# Antibody variants against mercuric reductase

A methionine lies between two cysteines, at the start of a helix, in the target site on mercuric reductase from Bacillota. The target sequence may be just one domain of this mercury-reducing enzyme.

Target: MKVTLKIEGMACGMCEAHVCETIRKAVPDAKKVKASKRKGTATFVTDQSLSKDELAKAIEETGYTCTGMDVD

Starting antibody Fv: VH: QVQLQESGPGLVKPSETLSLTCSISGVSVSSGFWSWIRQSPGKGLEWIGYIHQGRSTYYNPSLKSRLTISVDTSKNQFSLKITSVTAADTAVYYCASHGDDPEKESVYWGQGTPVTVSS VL: EIVLTQSPATLSVSPGGRASLSCRASQSDIDKFSWYQQKPGQAPRLVIYGDNNLQTDISPRFSGSRSGTDFNLTISRMQSGDFAVYFCQQYYSTPYTFGQGTKLEIK

Folding the sequences together gives this model.
Amino acid sequence: MKVTLKIEGMACGMCEAHVCETIRKAVPDAKKVKASKRKGTATFVTDQSLSKDELAKAIEETGYTCTGMDVD
Amino acid sequence: QVQLQESGPGLVKPSETLSLTCSISGVSVSSGFWSWIRQSPGKGLEWIGYIHQGRSTYYNPSLKSRLTISVDTSKNQFSLKITSVTAADTAVYYCASHGDDPEKESVYWGQGTPVTVSS
Amino acid sequence: EIVLTQSPATLSVSPGGRASLSCRASQSDIDKFSWYQQKPGQAPRLVIYGDNNLQTDISPRFSGSRSGTDFNLTISRMQSGDFAVYFCQQYYSTPYTFGQGTKLEIK
Repeated sequence: MKVTLKIEGMACGMCEAHVCETIRKAVPDAKKVKASKRKGTATFVTDQSLSKDELAKAIEETGYTCTGMDVD
Repeated sequence: QVQLQESGPGLVKPSETLSLTCSISGVSVSSGFWSWIRQSPGKGLEWIGYIHQGRSTYYNPSLKSRLTISVDTSKNQFSLKITSVTAADTAVYYCASHGDDPEKESVYWGQGTPVTVSS
Repeated sequence: EIVLTQSPATLSVSPGGRASLSCRASQSDIDKFSWYQQKPGQAPRLVIYGDNNLQTDISPRFSGSRSGTDFNLTISRMQSGDFAVYFCQQYYSTPYTFGQGTKLEIK
């Protein structure tokens, strides 16, 4: 399944890397992890069930605002 | 324009605490990434850790038990403490930041401050 | 942790020549990667960041490339100010790591 997060507060490439690493730690099987400060989004693919609340909490604890999450 | 300057003692005795401060001008310490990096004689660069948005920290696991990075927003500074130092902590210490500009990558380094751990 | 191994340790190039410096990463898909230039007594200076983007105010004589786990920094038409130590660095995954450096010296 493909997951798309809407994230505010990514101002630089380090912020993009920080979000990506947070996702990989929270979702260890995550693949194709990307973050775009320009789009204000992060995306990844996972085969396993997802705790949306835990992922959103992890993102916000690193200093960003998660404003949405779509799962296809 | 963003400027960073390290300050602190250049000589620290073994088993004591290394304590450094980075003074920042041109941008608020409450915004962005603020890192400590060191470079030892005869060795390469070693990333120590960062503080993000004045609150979220990450510490290199090799130092984590001895390491504190903190922020003083009233002075626009961030600091590094390493406890129980040994000769292995002798290095030039740099503070660094990534800029807060969404259109370009801005990376700023201090000039570096040498610290020697010696009896 | 991601290990970065630079080669060669020292590279000698004549002024006006071309240098190619190599950095090999211990894993693939690293798209947060930097090259730094350092001269004696100075802090490192960013040259390349992210996925091979040239930093503002760096000459386009500098370019980076990535193929799998191999990263290269190429400097064309070497000038006196280009002779320095060069470090690769990844910020893909913590702990962030640096290569051990390549000294680029005049032949």

All structures and effects on binding here are computed, reflecting a model's assessment of the interface rather than any measurement. Antibody residues are marked HC (heavy chain) or LC (light chain) and numbered sequentially along each chain; unmarked residues are the target's. Each variant is compared with the parent, the best design so far.

## 1. HC 98, HC 104 and LC 32

What follows from HC p.His98Leu, HC p.Lys104Asp and LC p.Lys32Phe? Together they are expected to enhance affinity, and this variant becomes the parent.

In CDR-L1, LC Phe32 gives up lysine's salt bridge to Glu16 but lies against Glu16, Ala17 and Cys20. In CDR-H3, HC Leu98 covers Cys12 and Met14 as histidine did, while HC Asp104 loses a marginal contact with Lys37. Nonpolar side chains may suit these largely hydrophobic patches, though no substitution can be credited alone.

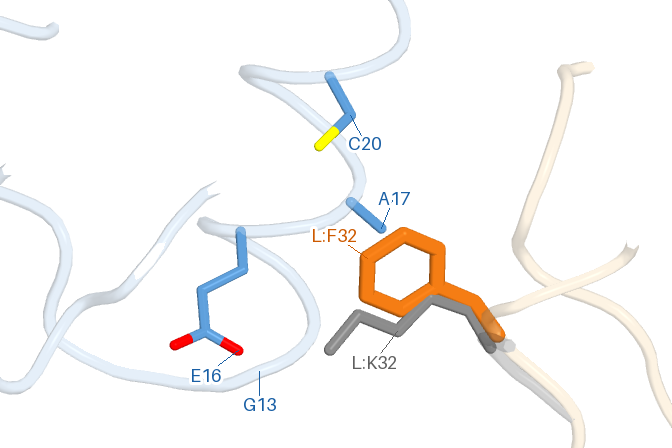
LC p.Lys32Phe beside Glu16, Ala17 and Cys20, with the old side chain gray, the new one orange and target residues blue. Here and below, any dashes link polar atoms that lie close in one sampled model; the text follows the consensus of the predictions, so the two can differ.

## 2. LC 91, 94 and 96

How does CDR-L3 respond to LC p.Tyr91Phe, p.Thr94Ile and p.Tyr96Pro? The combination is predicted to be severely damaging.

No reliable binding pose emerges. In the parent, both tyrosines touch Met14, and LC Thr94 hydrogen-bonds to Glu21 through its backbone and side chain. Isoleucine lacks that hydroxyl, and proline may distort the loop.

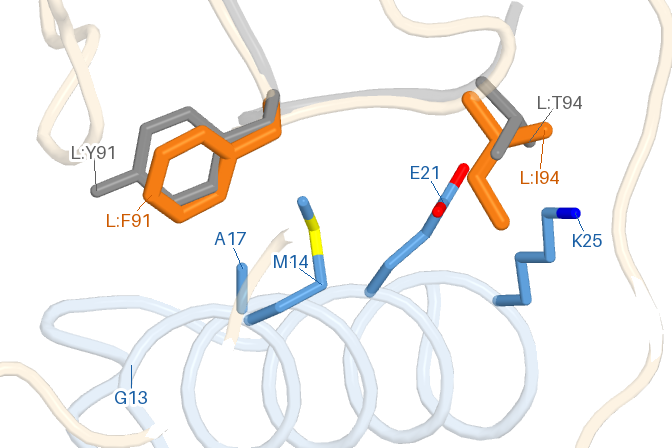
LC p.Thr94Ile and p.Tyr91Phe, overlaid on the parent's pose, near Met14, Ala17 and Glu21.

## 3. HC 33, LC 32 and LC 96

What about HC p.Phe33Trp with LC p.Phe32Leu and p.Tyr96Asp? Binding is predicted to diminish sharply.

The model cannot place this antibody with confidence. The parent's HC Phe33, in CDR-H1, rests against Met14 and His18, where tryptophan might be too large. Aspartate would also replace a ring with a charge beside nonpolar Met14.

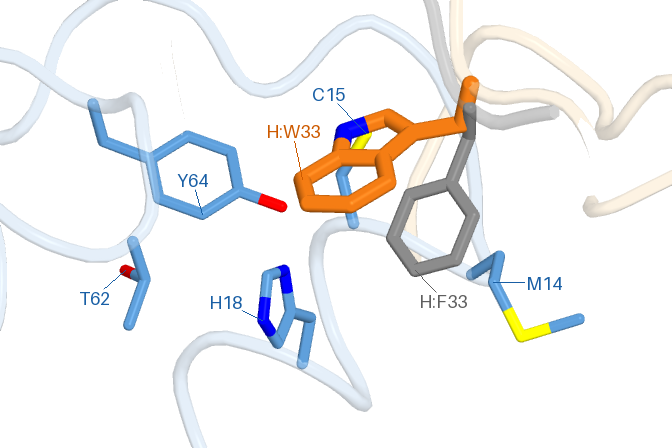
HC p.Phe33Trp, overlaid on the parent's pose, near Met14, Cys15 and His18.

## 4. HC 50, HC 102 and LC 94

How do HC p.Tyr50Glu, HC p.Pro102Leu and LC p.Thr94Ala fare? They are expected to reduce affinity greatly.

The pose is uncertain, so only the old contacts offer clues. HC Tyr50 hydrogen-bonds to His18 in the parent, while HC Pro102 grazes Ala11 and Lys37 and may stiffen CDR-H3. Alanine cannot reproduce threonine's side-chain bond to Glu21.

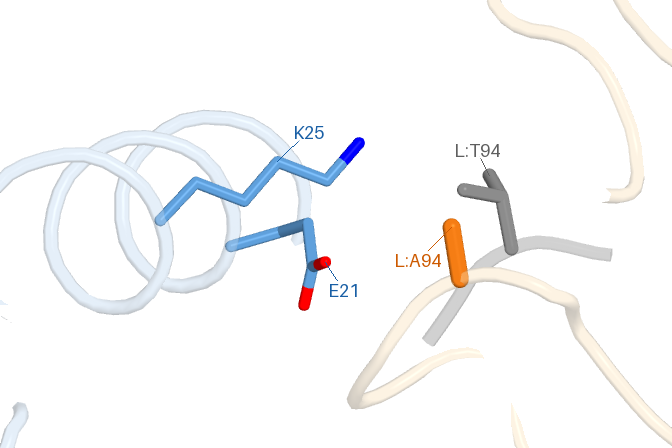
LC p.Thr94Ala near Glu21 and Lys25.

## 5. HC 56, HC 99 and LC 92

What is the effect of HC p.Ser56Thr, HC p.Gly99Phe and LC p.Tyr92Asn? The set is predicted to be tolerated, with little change, and the parent stays.

HC Phe99 gains packing and a backbone hydrogen bond with Met14, while HC Thr56 loses contact with Thr62. LC Asn92 no longer lies against Arg24 but keeps the backbone bond to it, which needs no particular side chain. Gains and losses may cancel.

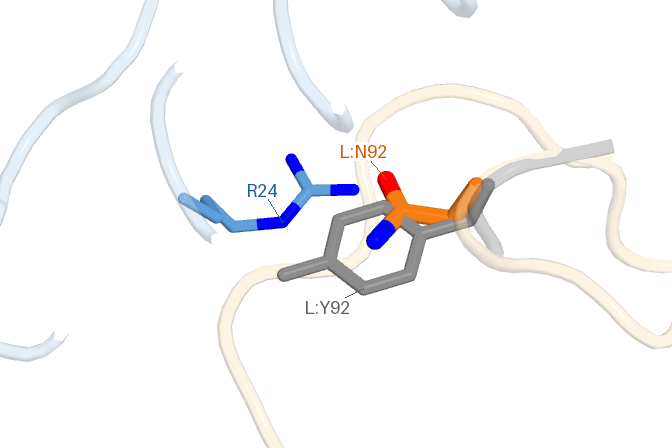
LC p.Tyr92Asn beside Arg24.

## 6. HC 98, LC 32 and LC 96

What happens with HC p.Leu98Phe, LC p.Phe32Leu and LC p.Tyr96Lys? A steep fall in binding is predicted.

No dependable complex is modelled. Two substitutions alter Met14's neighbors, adding bulk at one and charge at the other. Leucine may also cover less of the Glu16–Cys20 stretch than LC Phe32 does. Their separate effects are unknown.

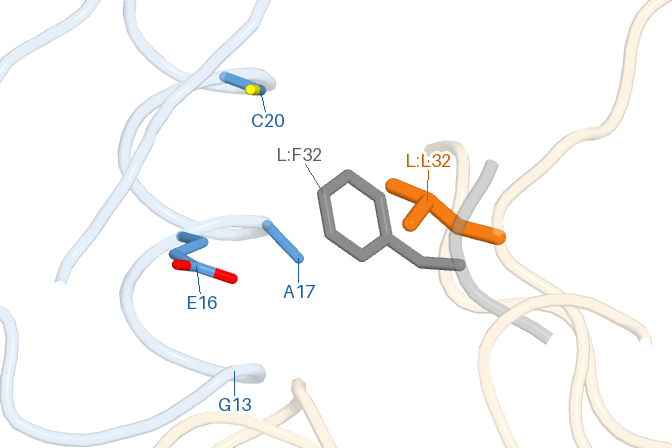
LC p.Phe32Leu, overlaid on the parent's pose, near Glu16, Ala17 and Cys20.

## 7. HC 98

What does HC p.Leu98Ile do alone? It is expected to leave affinity about the same, so leucine is retained.

Isoleucine meets the same Cys12 and Met14, suggesting that this spot accepts either branching pattern in a hydrophobic side chain of this size.

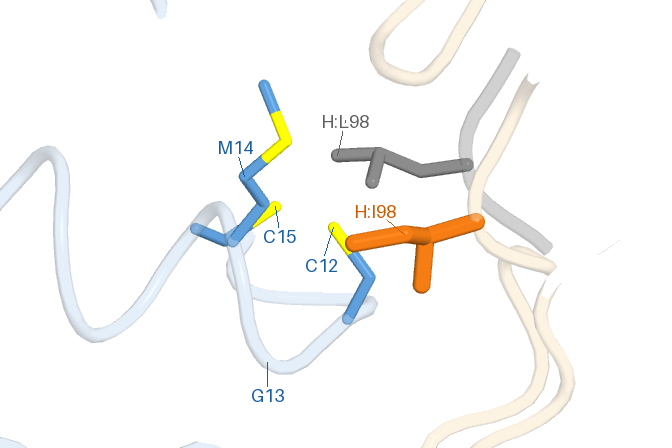
HC p.Leu98Ile near Cys12, Gly13, Met14 and Cys15.

## 8. HC 50, LC 32 and LC 91

Where do HC p.Tyr50Val, LC p.Phe32Asn and LC p.Tyr91Ala lead? They are predicted to be highly damaging.

The model finds no convincing pose. Smaller side chains replace rings that contact Met14, Glu16, Ala17, His18 and Cys20, probably leaving much of the helix uncovered.

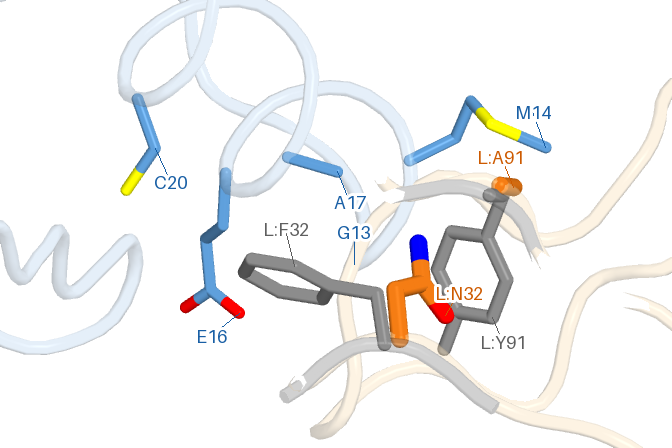
LC p.Phe32Asn and p.Tyr91Ala, overlaid on the parent's pose, near Met14, Glu16, Ala17 and Cys20.

## 9. HC 34, HC 52 and LC 53

What comes of HC p.Trp34Gln, HC p.His52Tyr and LC p.Asn53Thr? This variant is predicted to boost binding and becomes the parent.

In CDR-H2, HC Tyr52 still packs against His18 and Tyr64, but hydrogen-bonds to Tyr64 instead of the Thr62 backbone. Its longer reach may help. The other two positions make no lasting target contact before or after, though indirect effects remain possible.

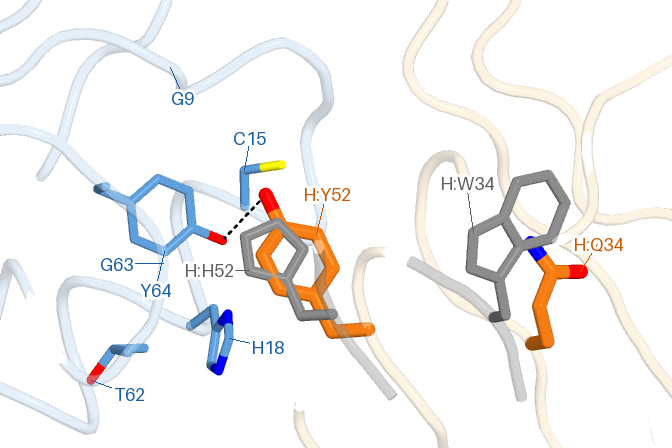
HC p.His52Tyr and p.Trp34Gln, with His18, Thr62 and Tyr64 among the target residues shown.

## 10. HC 100

How does HC p.Asp100Leu compare? It is predicted to be advantageous and is carried forward.

Aspartate only brushes Ala11, whereas leucine settles against it, and a hydrocarbon plausibly suits alanine's methyl group better than a charge. Elsewhere, HC Tyr58 takes over from HC Tyr50 in hydrogen-bonding to His18, and HC Glu105 gains contact with Cys12.

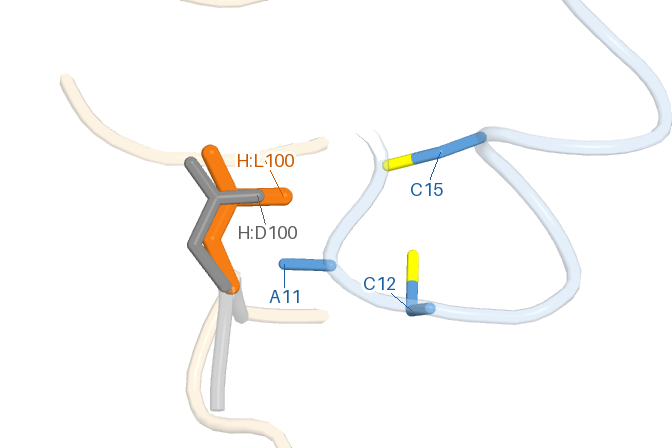
HC p.Asp100Leu near Ala11, Cys12 and Cys15.

## 11. HC 52, HC 100 and LC 91

What results from HC p.Tyr52Asn, HC p.Leu100Lys and LC p.Tyr91Trp? Affinity is expected to be much reduced.

HC Asn52 hydrogen-bonds to His18 and the Thr62 backbone but abandons Tyr64, and HC Lys100 leaves Ala11. LC Trp91 keeps Met14 and Ala17 and adds Gly13. The new contacts seem not to offset the lost packing.

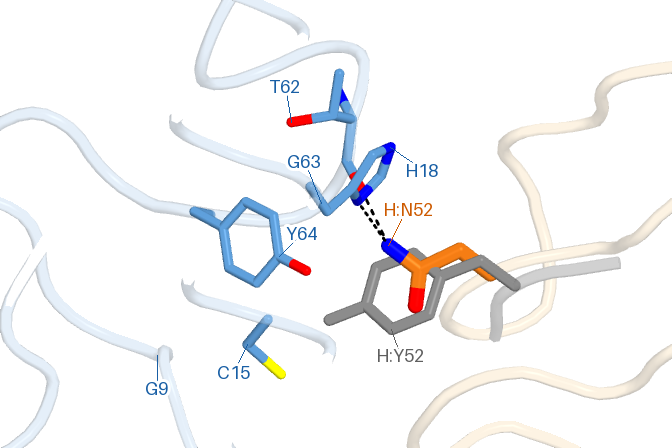
HC p.Tyr52Asn near His18, Thr62 and Tyr64.

## 12. HC 52, LC 31 and LC 92

What about HC p.Tyr52Met with LC p.Asp31Ile and p.Tyr92Leu? These are predicted to diminish binding heavily.

No trustworthy pose is obtained. Methionine lacks tyrosine's hydroxyl for bonding to Tyr64, isoleucine cannot make LC Asp31's salt bridge with Lys34, and leucine removes the ring beside Arg24. Any of these could contribute.

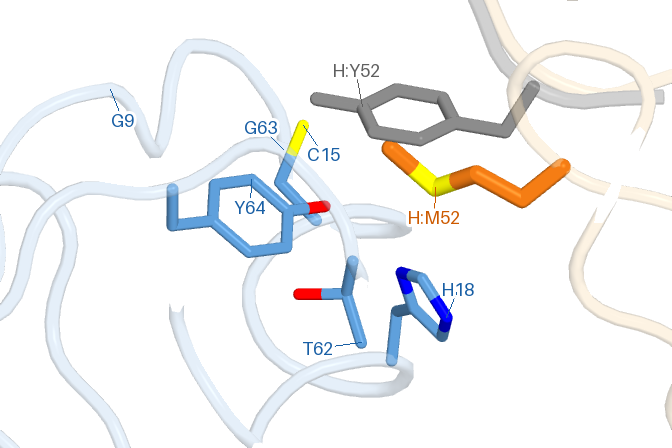
HC p.Tyr52Met near His18, Thr62 and Tyr64.

## 13. HC 50

What does HC p.Tyr50Asn do by itself? It is predicted to be very damaging.

In this parent, tyrosine only skims His18, so its lost contact explains little. The HC Leu100 contact with Ala11 and the LC Asp31 salt bridge to Lys34 also disappear, hinting that the ring supports the wider interface.

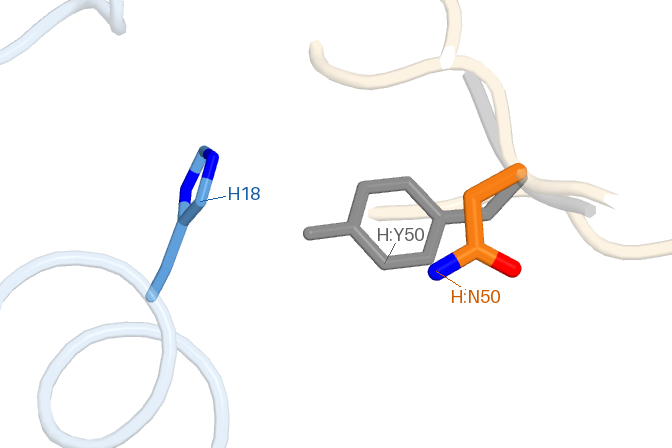
HC p.Tyr50Asn near His18.

## 14. HC 50, HC 105 and LC 92

How do HC p.Tyr50Thr, HC p.Glu105Tyr and LC p.Tyr92Trp play out? They are expected to reduce affinity.

HC Glu105 touches Cys12, hydrogen-bonds to the Gly13 backbone and forms a salt bridge with Lys37; tyrosine merely rests on Gly13. HC Thr50 does not reach the target, while LC Trp92 preserves the Arg24 contacts. Either HC substitution could account for the decline.

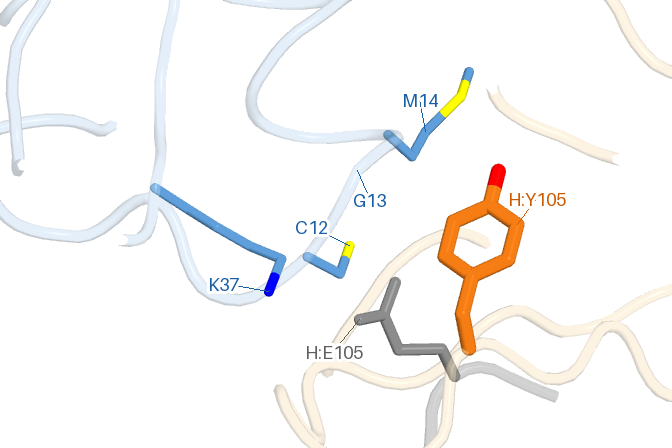
HC p.Glu105Tyr near Cys12, Gly13, Met14 and Lys37.

## 15. LC 91

What is the effect of LC p.Tyr91His? Predicted binding diminishes drastically.

Histidine keeps Met14 but loses Ala17, and the HC Tyr58 and HC Leu100 contacts go too. A smaller, more polar ring probably fits this hydrophobic spot poorly. Variants carrying phenylalanine, alanine or tryptophan here also fare badly, though alongside other substitutions.

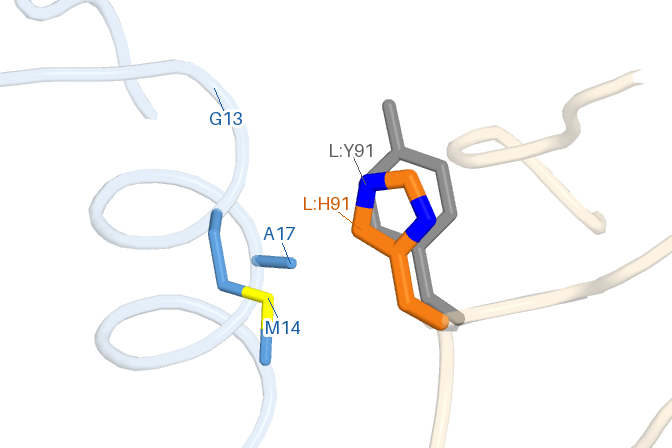
LC p.Tyr91His near Gly13, Met14 and Ala17.

## 16. HC 105

And HC p.Glu105Trp? This substitution is predicted to be damaging.

Tryptophan lies against Gly13 and Met14 but forfeits the Gly13 hydrogen bond and the Lys37 salt bridge. As with tyrosine, aromatic bulk appears to be a poor substitute for the carboxylate.

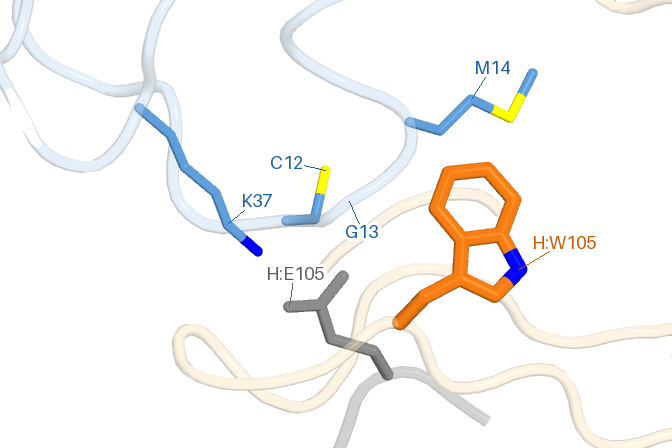
HC p.Glu105Trp near Cys12, Gly13, Met14 and Lys37.

## What the predictions favor

Variant 10 is the best design, with a confidently modelled interface and far better predicted binding than the start. It carries HC p.Trp34Gln, p.His52Tyr, p.His98Leu, p.Asp100Leu and p.Lys104Asp, plus LC p.Lys32Phe and p.Asn53Thr.

Final sequence: VH: QVQLQESGPGLVKPSETLSLTCSISGVSVSSGFQSWIRQSPGKGLEWIGYIYQGRSTYYNPSLKSRLTISVDTSKNQFSLKITSVTAADTAVYYCASLGLDPEDESVYWGQGTPVTVSS VL: EIVLTQSPATLSVSPGGRASLSCRASQSDIDFFSWYQQKPGQAPRLVIYGDNTLQTDISPRFSGSRSGTDFNLTISRMQSGDFAVYFCQQYYSTPYTFGQGTKLEIK

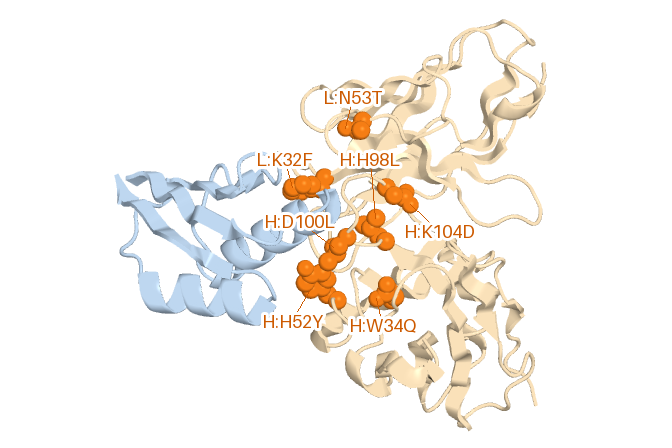
The whole final complex, with the target pale blue, the antibody pale orange and side chains that differ from the start as orange spheres.

The predictions favor a hydrophobic surround for Met14, built from HC Phe33, LC Tyr91, LC Tyr96 and leucine or isoleucine at HC 98. Leucine at HC 100 covers Ala11, LC Phe32 lies over Ala17 and Cys20, and HC Tyr52 and HC Tyr58 engage Tyr64 and His18.

Around this core, they favor polar partners: HC Glu105 for Gly13 and Lys37, LC Asp31 for Lys34, LC Thr94 for Glu21, and the LC 92 backbone for Arg24.

Single substitutions argue against asparagine at HC 50, histidine at LC 91, tryptophan at HC 105 and aspartate at HC 100. Less certainly, because the evidence comes from combinations, the predictions also disfavor placing charge beside Met14 or stripping away the rings that cover its helix.